Side-chain swaps in a nanobody against a DUF7480 protein

The starting design is a nanobody (VHH) that sits mainly against the strands of its target, a DUF7480 domain-containing protein from Enterobacterales. All structures and binding effects described here come from computation rather than measurement.

Target sequence: MKKYLVLFTACLLVGCPGPGDKLTPRFPAVVTAKDNHVCILSSMKAGDNIRFVQIYSESGDKLIKAIDNDVFFVEPGRCMPVFDYAFRPGKRYSVAYDIQTPEGSHLITAAFMVVSDERGNLRVNH

Starting design: QLQLVESGGGLVQAGGSMRLSCAASGFTFVVVMGWHRQAPGKQRELVAKIFDDDTDYDDSVKGRFTISRDNTKNTVYLQMNSLKVEDTAVYYCAASLVVGSGDWDYWGQGTQVTVSS

Co-folded model of the target and the binder:
């Protein structure tokens, strides 16, 4: 008596809602200015890896970067990678890091505005 | 905090047109914006979404509805033409900080659209 056979195939052929409907958890990051540059603070744990980075600006500048084959871990409290992306004063940004864990995946996200003070030092507003 | 505020809803006759607006306020820049709707007794469904110049529509509204965005005002619009009684629903603005997750970070309060025969 086989229970799995034909009904599964029929659902797939008609395009039933699939695994893409599952919620990917999102966790906000703290963003601050350290040594005159933007720092997105890591909340990663041992065994986590960054798989994908998205940075968007309101002016259309973007970074979309897949991280492949390497272990990429950032200790909690250290700055998440922004690579060569330049944050500019007076602009709003949105960032997301796709984190692979032993149990699955989640997103570390932040949205913020970069400003400069009267001395030209960067600050971050949430 | 980000706030999404819808406007432009109301009563319209079948065959008519209506334009919905949604302004995102606060410091938050959102990447994807979209419109959902919920008819009485039905689940909320995606109507249209926009990221940059990329638009996506539910099949039931293709050719009748147009989504657009003014990035200088962080505002999204839904132009609804050739309205049908089955378009009657509460329309919700939604926004996401990321592309490709299929999930939405922020929701508006909704605006009622009623299409009379």
């Amino acid at each position: 008596m086989k229970k799995y056979l034909v009904l599964f195939t029929a659902c797939l052929l008609v395009g039933c809602p699939g695994p893409g409907d599952k919620l990917t958890p999102r966790f906000p990051a703290v963003v601050t200015a350290k040594d005159n540059h933007v720092c997105i603070l890591s909340s990663m744990k041992a065994g986590d890896n960054i798989r994908f980075v998205q940075i968007y600006s309101e002016s259309g500048d973007k970074l979309i970067k897949a991280i492949d084959n390497d272990v990429f871990f950032v200790e909690p409290g250290r700055c998440m990678p922004v690579f060569d992306y330049a944050f500019r004063p007076g602009k709003r940004y949105s960032v997301a890091y796709d984190i692979q864990t032993p149990e699955g995946s989640h997103l570390i996200t932040a949205a913020f505005m970069v400003v400069s003070d009267e001395r030209g030092n960067l600050r971050v507003n949430h | 905090q980000l706030q999404l505020v819808e406007s432009g809803g109301g009563l319209v006759q079948a065959g008519g047109s209506m334009r919905l607006s949604c302004a995102a306020s606060g410091f938050t820049f959102v990447v994807v914006m979209g419109w959902h709707r919920q008819a009485p007794g039905k689940q909320r469904e995606l109507v249209a979404k926009i990221f940059d110049d990329d638009t996506d529509y539910d099949d039931s509204v293709k050719g009748r509805f147009t989504i657009s965005r003014d990035n200088t005002k962080n505002t999204v619009y839904l132009q609804m033409n050739s309205l049908k009684v089955e378009d009657t629903a509460v329309y919700y603005c939604a926004a996401s900080l990321v592309v490709g997750s299929g999930d939405w970070d922020y929701w508006g309060q909704g605006t009622q659209v009623t299409v009379s025969s």

Residues are numbered sequentially along each chain, not by an antibody scheme. In the binder's CDR1 loop, Thr28 rests on target Ala111, Phe29 lies across target Tyr56, Ser57, Glu58 and Arg92, and Val31 also meets Tyr56. In CDR2, Phe51 leans on the same tyrosine, and Asp52 forms a salt bridge with target Lys62.

In CDR3, Leu97, Val98 and Val99 cover target Ala111, Ala96 and Tyr56 respectively, while the binder's Ser96, Ser101, Asp103 and Asp105 gather around target Arg26. Each round makes a swap in the baseline, meaning the best design so far.

Problem: Is the L97K variant expected to keep, gain or lose binding to the target?

Solution: It is expected to lose binding. The binder's Leu97, in CDR3, rests against the methyl group of target Ala111, and with lysine there the complex cannot be modelled reliably. A charged side chain probably suits this nonpolar spot poorly, and the starting design remains the baseline.

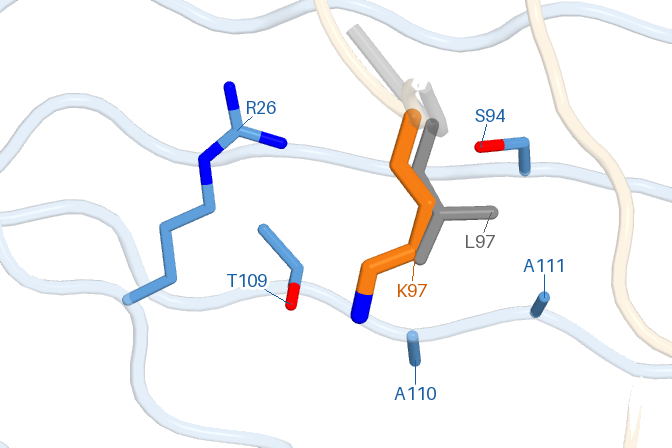
L97K is laid onto the earlier pose, with the old side chain gray, the new one orange, and target residues including Thr109 and Ala111 blue. Only one of the repeated predictions is pictured each time, with dashes for its possible hydrogen bonds; the description keeps to bonds found in a majority of the models.

Problem: Up, down or flat: where does predicted binding go after V31F?

Solution: Down. Val31 in CDR1 sits against target Tyr56, whereas the phenylalanine variant finds no dependable placement. Both side chains are hydrophobic, so the likely difficulty is fitting a large ring where a compact group was. Valine stays.

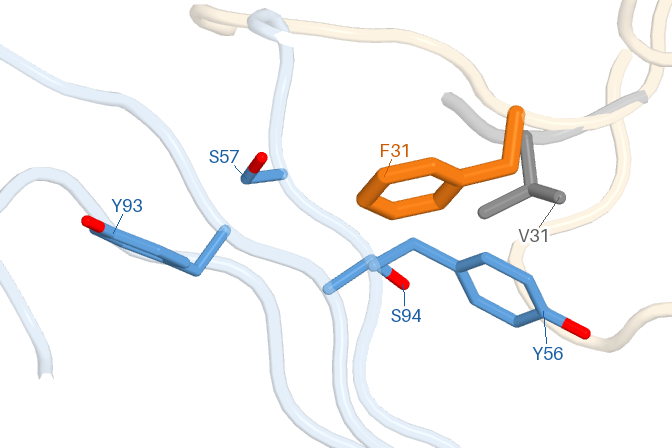
V31F is laid onto the earlier pose beside target Tyr56, Ser57 and Ser94.

Problem: Is complex formation predicted to be favoured or disfavoured by V99L?

Solution: Disfavoured. Val99 in CDR3 makes a backbone hydrogen bond with target Gln54 and presses on target Tyr56. The leucine variant has no trustworthy pose and is set aside. Its longer side chain may crowd a place where the loop runs close to the target.

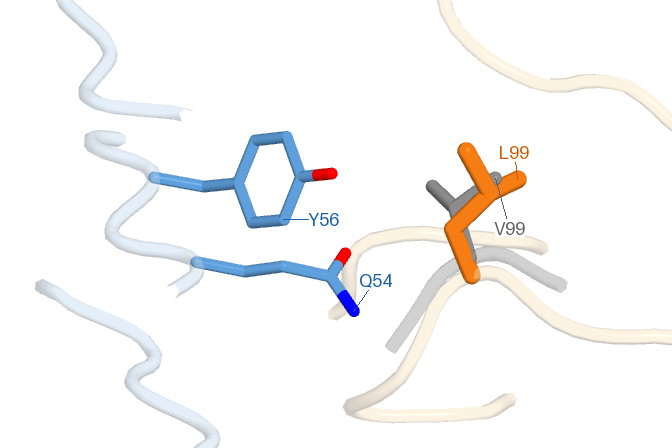
V99L is laid onto the earlier pose beside target Gln54 and Tyr56.

Problem: Is the F29N variant modelled as a stronger binder than the baseline?

Solution: No, it is modelled as weaker. Phe29 in CDR1 spreads its ring over target Tyr56, Ser57, Glu58 and Arg92, and with asparagine the binder's position becomes uncertain. A small polar amide presumably cannot replace that broad surface, so Phe29 is retained.

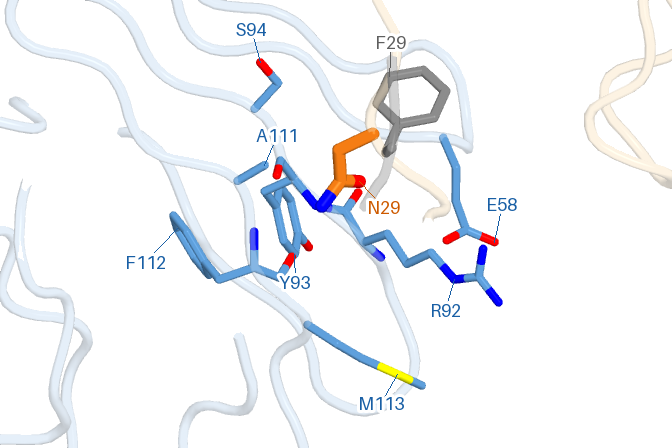
F29N is laid onto the earlier pose near target Glu58, Arg92 and Ser94.

Problem: If the binder carried D103Y, would its predicted binding get stronger?

Solution: No, it is predicted to weaken instead. Asp103 in CDR3 touches target Leu23 and has a backbone hydrogen bond with target Arg26. The tyrosine variant yields no reliable arrangement, so aspartate stays. Losing a negative charge near the arginine could be responsible, as could the added bulk.

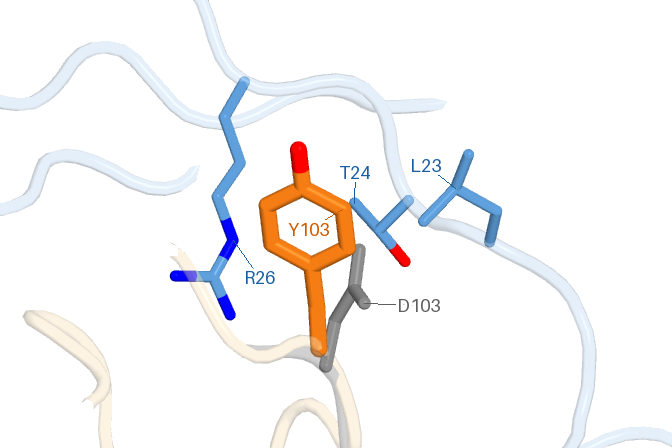
D103Y is laid onto the earlier pose near target Leu23, Thr24 and Arg26.

Problem: Should the V31L variant be expected to keep, gain or lose binding?

Solution: A loss is expected. The contact between binder Val31 and target Tyr56 again gives way to an uncertain complex, and the baseline stands. Leucine adds just one carbon and branches farther from the backbone, which suggests that this site is particular about size and shape.

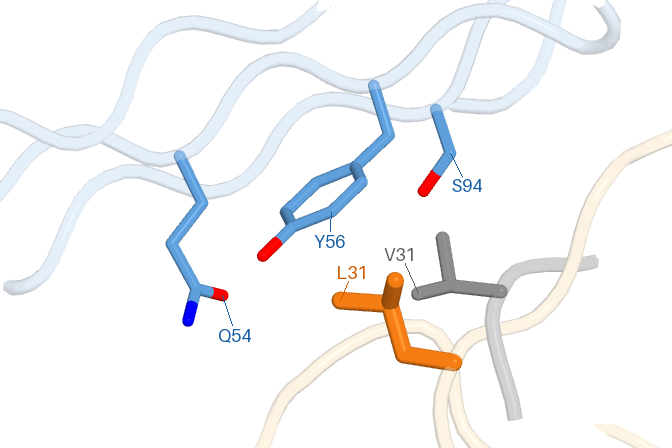
V31L is shown with target Gln54, Tyr56 and Ser94.

Problem: After V99N, is computed binding up, down or flat?

Solution: Flat. The binder's Asn99 keeps the backbone hydrogen bond with target Gln54 but gives up valine's contact with Tyr56, and binder Asp103 no longer touches target Leu23. Given leucine's poorer showing, a modest size that preserves the backbone bond seems to matter more than hydrophobicity. The baseline keeps Val99.

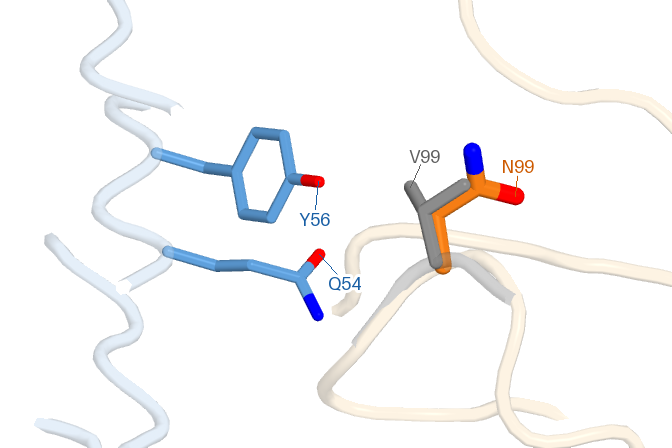
V99N is shown near target Gln54 and Tyr56, with the old binder laid onto the new pose.

Problem: Does F51N favour or disfavour modelled complex formation?

Solution: It favours it. Phe51 in CDR2 lies against target Tyr56, while Asn51 only grazes that ring. Reduced contact does not itself explain the gain, although a smaller residue might ease crowding around a tyrosine that all three binder loops approach. F51N enters the baseline.

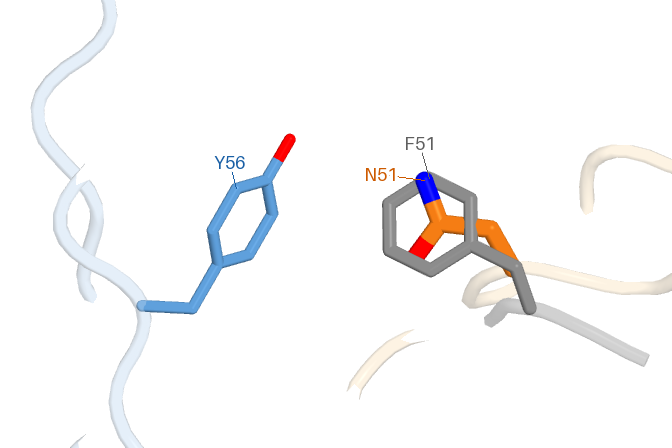
F51N is shown with target Tyr56.

Problem: Is the D105Q variant predicted to bind more strongly than the baseline?

Solution: No, the prediction is far weaker binding. In this baseline, Asp105 of CDR3 forms salt bridges with target Lys22 and Arg26 and also lies against the arginine. With glutamine, no convincing pose emerges. Being neutral and longer, it probably loses the charge pairing and disturbs the fit. Asp105 stays.

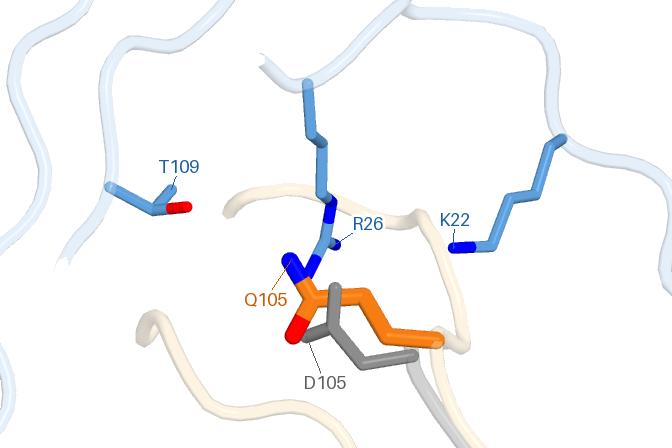
D105Q is laid onto the earlier pose near target Lys22, Arg26 and Thr109.

Problem: If the binder carried S101Y, would its computed binding get stronger?

Solution: Yes, it is computed to strengthen. Ser101 in CDR3 hydrogen-bonds to target Arg26, whereas Tyr101 lies against target Thr24 and Leu107 and hydrogen-bonds to target Asp98. Meanwhile, binder Asp103 trades its backbone hydrogen bond with Arg26 for a salt bridge. The ring plausibly helps by covering surface that serine cannot reach. The baseline becomes F51N+S101Y.

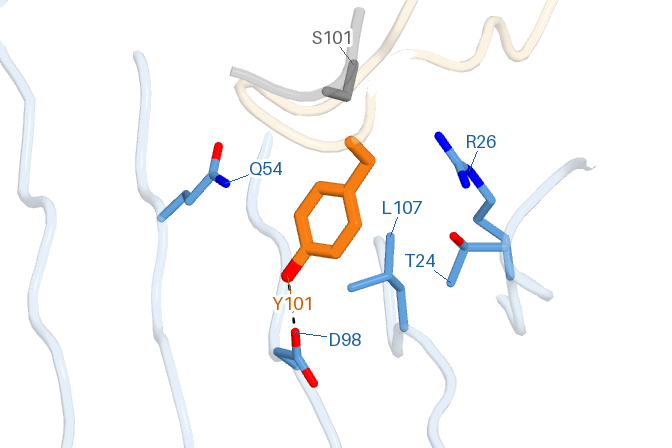
S101Y is shown with target Thr24, Arg26, Asp98 and Leu107.

Problem: Is the Y101F variant expected to keep, gain or lose binding?

Solution: It is expected to keep it. The binder's Phe101 lacks tyrosine's hydrogen bond to target Asp98 and its contact with Thr24, but rests against Asp98 and Leu107. Binder Asp103 returns from a salt bridge to a backbone hydrogen bond with target Arg26. The hydroxyl thus appears dispensable, though without a gain the baseline keeps tyrosine.

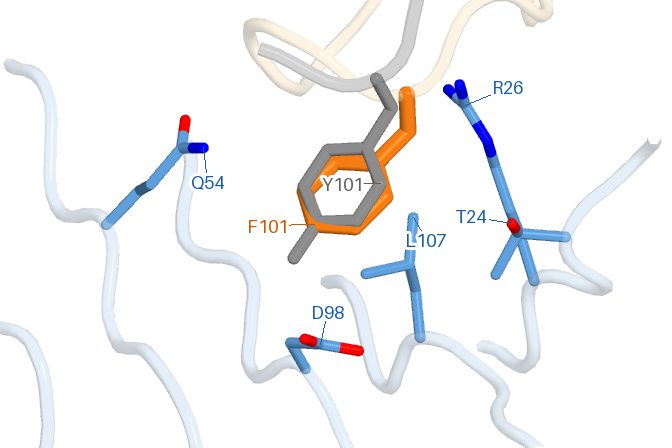
Y101F is shown with target Thr24, Asp98 and Leu107.

Problem: Up, down or flat: what is predicted for binding after Y101M?

Solution: Down, by a large margin. The binder's Met101 loses the contact with target Thr24 and the hydrogen bond to Asp98, yet touches Asp98 and Leu107 just as phenylalanine does. Target Arg26 even gains a contact with binder Val98 and a backbone hydrogen bond with binder Asp103. These contacts do not explain the drop; perhaps a flexible chain cannot substitute for a flat, rigid ring. Tyr101 stays.

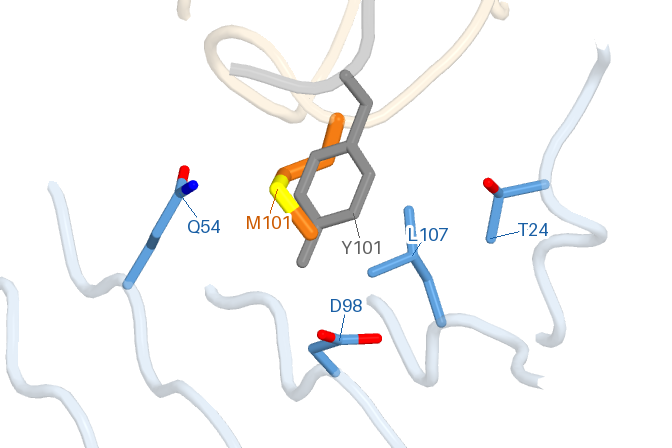
Y101M is shown with target Thr24, Gln54, Asp98 and Leu107.

Problem: Is complex formation computed to be favoured or disfavoured by V31Y?

Solution: Strongly disfavoured. Where binder Val31 fits against target Tyr56, tyrosine leaves the complex without a credible pose. Like phenylalanine and leucine, it is larger than valine, supporting the inference that room is limited here. The swap is dropped.

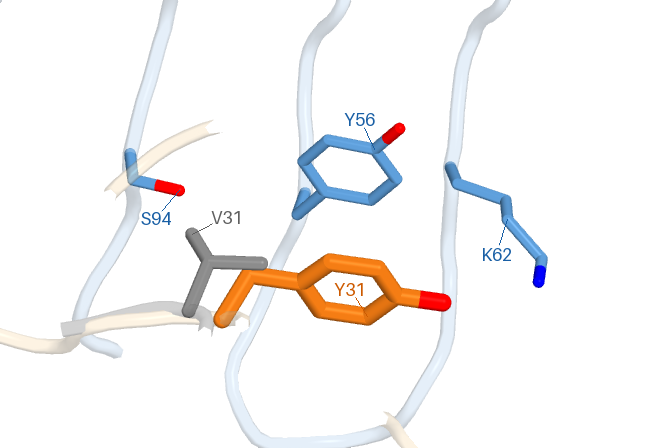
V31Y is shown with target Tyr56, Lys62 and Ser94.

Problem: Is the Y101H variant a stronger predicted binder than the baseline?

Solution: No, it is about equivalent. The binder's His101 keeps the hydrogen bond to target Asp98 and the contact with Leu107, though not the one with Thr24. Histidine is smaller and more polar than phenylalanine, so their shared tolerance points to the aromatic ring as the useful feature. The baseline is unchanged.

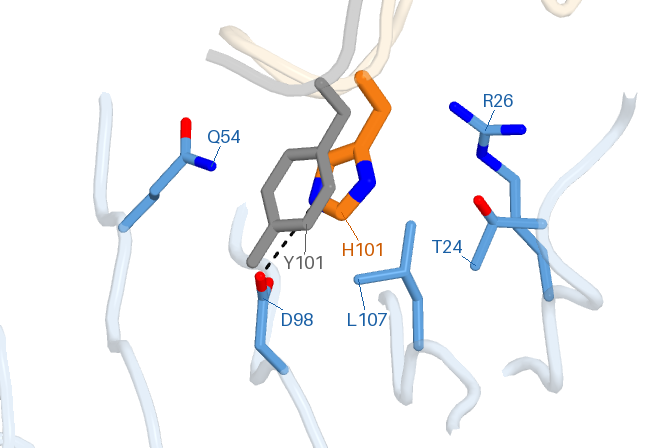
Y101H is shown with target Thr24, Asp98 and Leu107.

Problem: If the binder carried D105N, would its modelled binding get stronger?

Solution: No, it is modelled to weaken. The binder's Asn105 still lies against target Arg26, but a hydrogen bond replaces the salt bridge. Because asparagine nearly matches aspartate in shape, the missing charge is the likely cause, consistent with the glutamine result. Asp105 is retained.

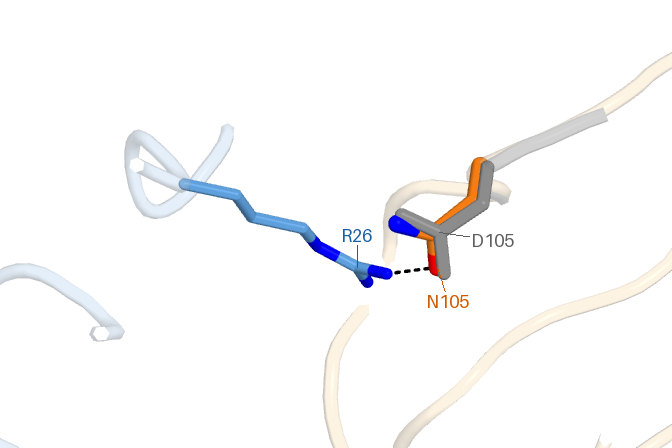
D105N is shown near target Arg26, with the old binder laid onto the new pose.

Problem: Would the T28E variant be expected to keep, gain or lose binding?

Solution: A gain is expected. Glu28 in CDR1 preserves threonine's contact with target Ala111 and adds a backbone hydrogen bond with target Arg92, while binder Phe27 gains contact with target Phe112. No salt bridge appears for the glutamate, so the benefit may come from a better seating of the loop. T28E joins the baseline.

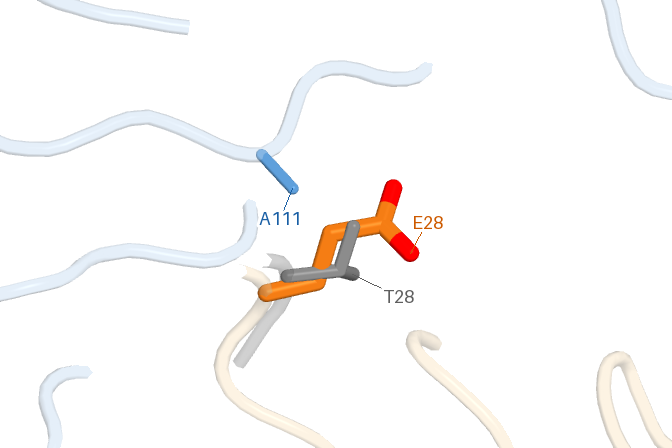
T28E is shown with target Ala111.

The best design overall is T28E+F51N+S101Y. It is predicted to bind far better than the starting design, with moderate confidence in the modelled interface.

Final design: QLQLVESGGGLVQAGGSMRLSCAASGFEFVVVMGWHRQAPGKQRELVAKINDDDTDYDDSVKGRFTISRDNTKNTVYLQMNSLKVEDTAVYYCAASLVVGYGDWDYWGQGTQVTVSS

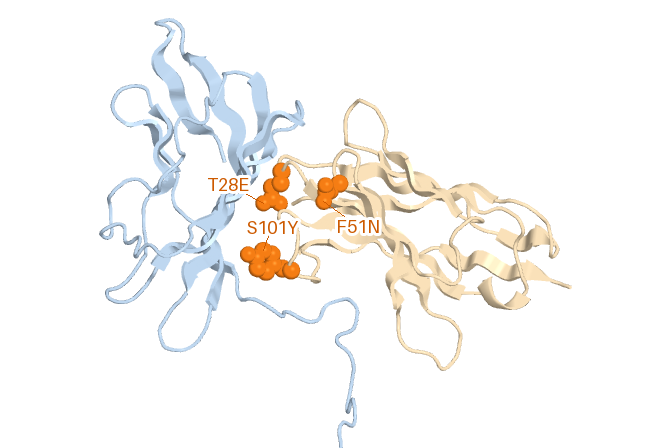
The whole final complex shows the target in pale blue, the binder in pale orange and the side chains of T28E+F51N+S101Y as orange spheres.

Around target Tyr56 and Arg92, the predictions favour a closely fitted CDR1, with glutamate at binder position 28, a broad ring at 29 and compact valine at 31. Nearby, they prefer asparagine to phenylalanine at binder position 51, and accept valine or asparagine at 99, both of which keep the backbone bond with target Gln54. The binder's Phe27, Asp52 and Val98, with framework Asn74 and Trp107, also contact the target in the final model, but their preferences are untested.

Along the rest of CDR3, the predictions favour nonpolar leucine at 97, an aromatic ring at 101 against target Asp98 and Leu107, and aspartates at 103 and 105 to pair with target Arg26. They argue against extra bulk at binder position 31, asparagine at 29, lysine at 97, leucine at 99, methionine at 101, and giving up either negative charge beside that arginine.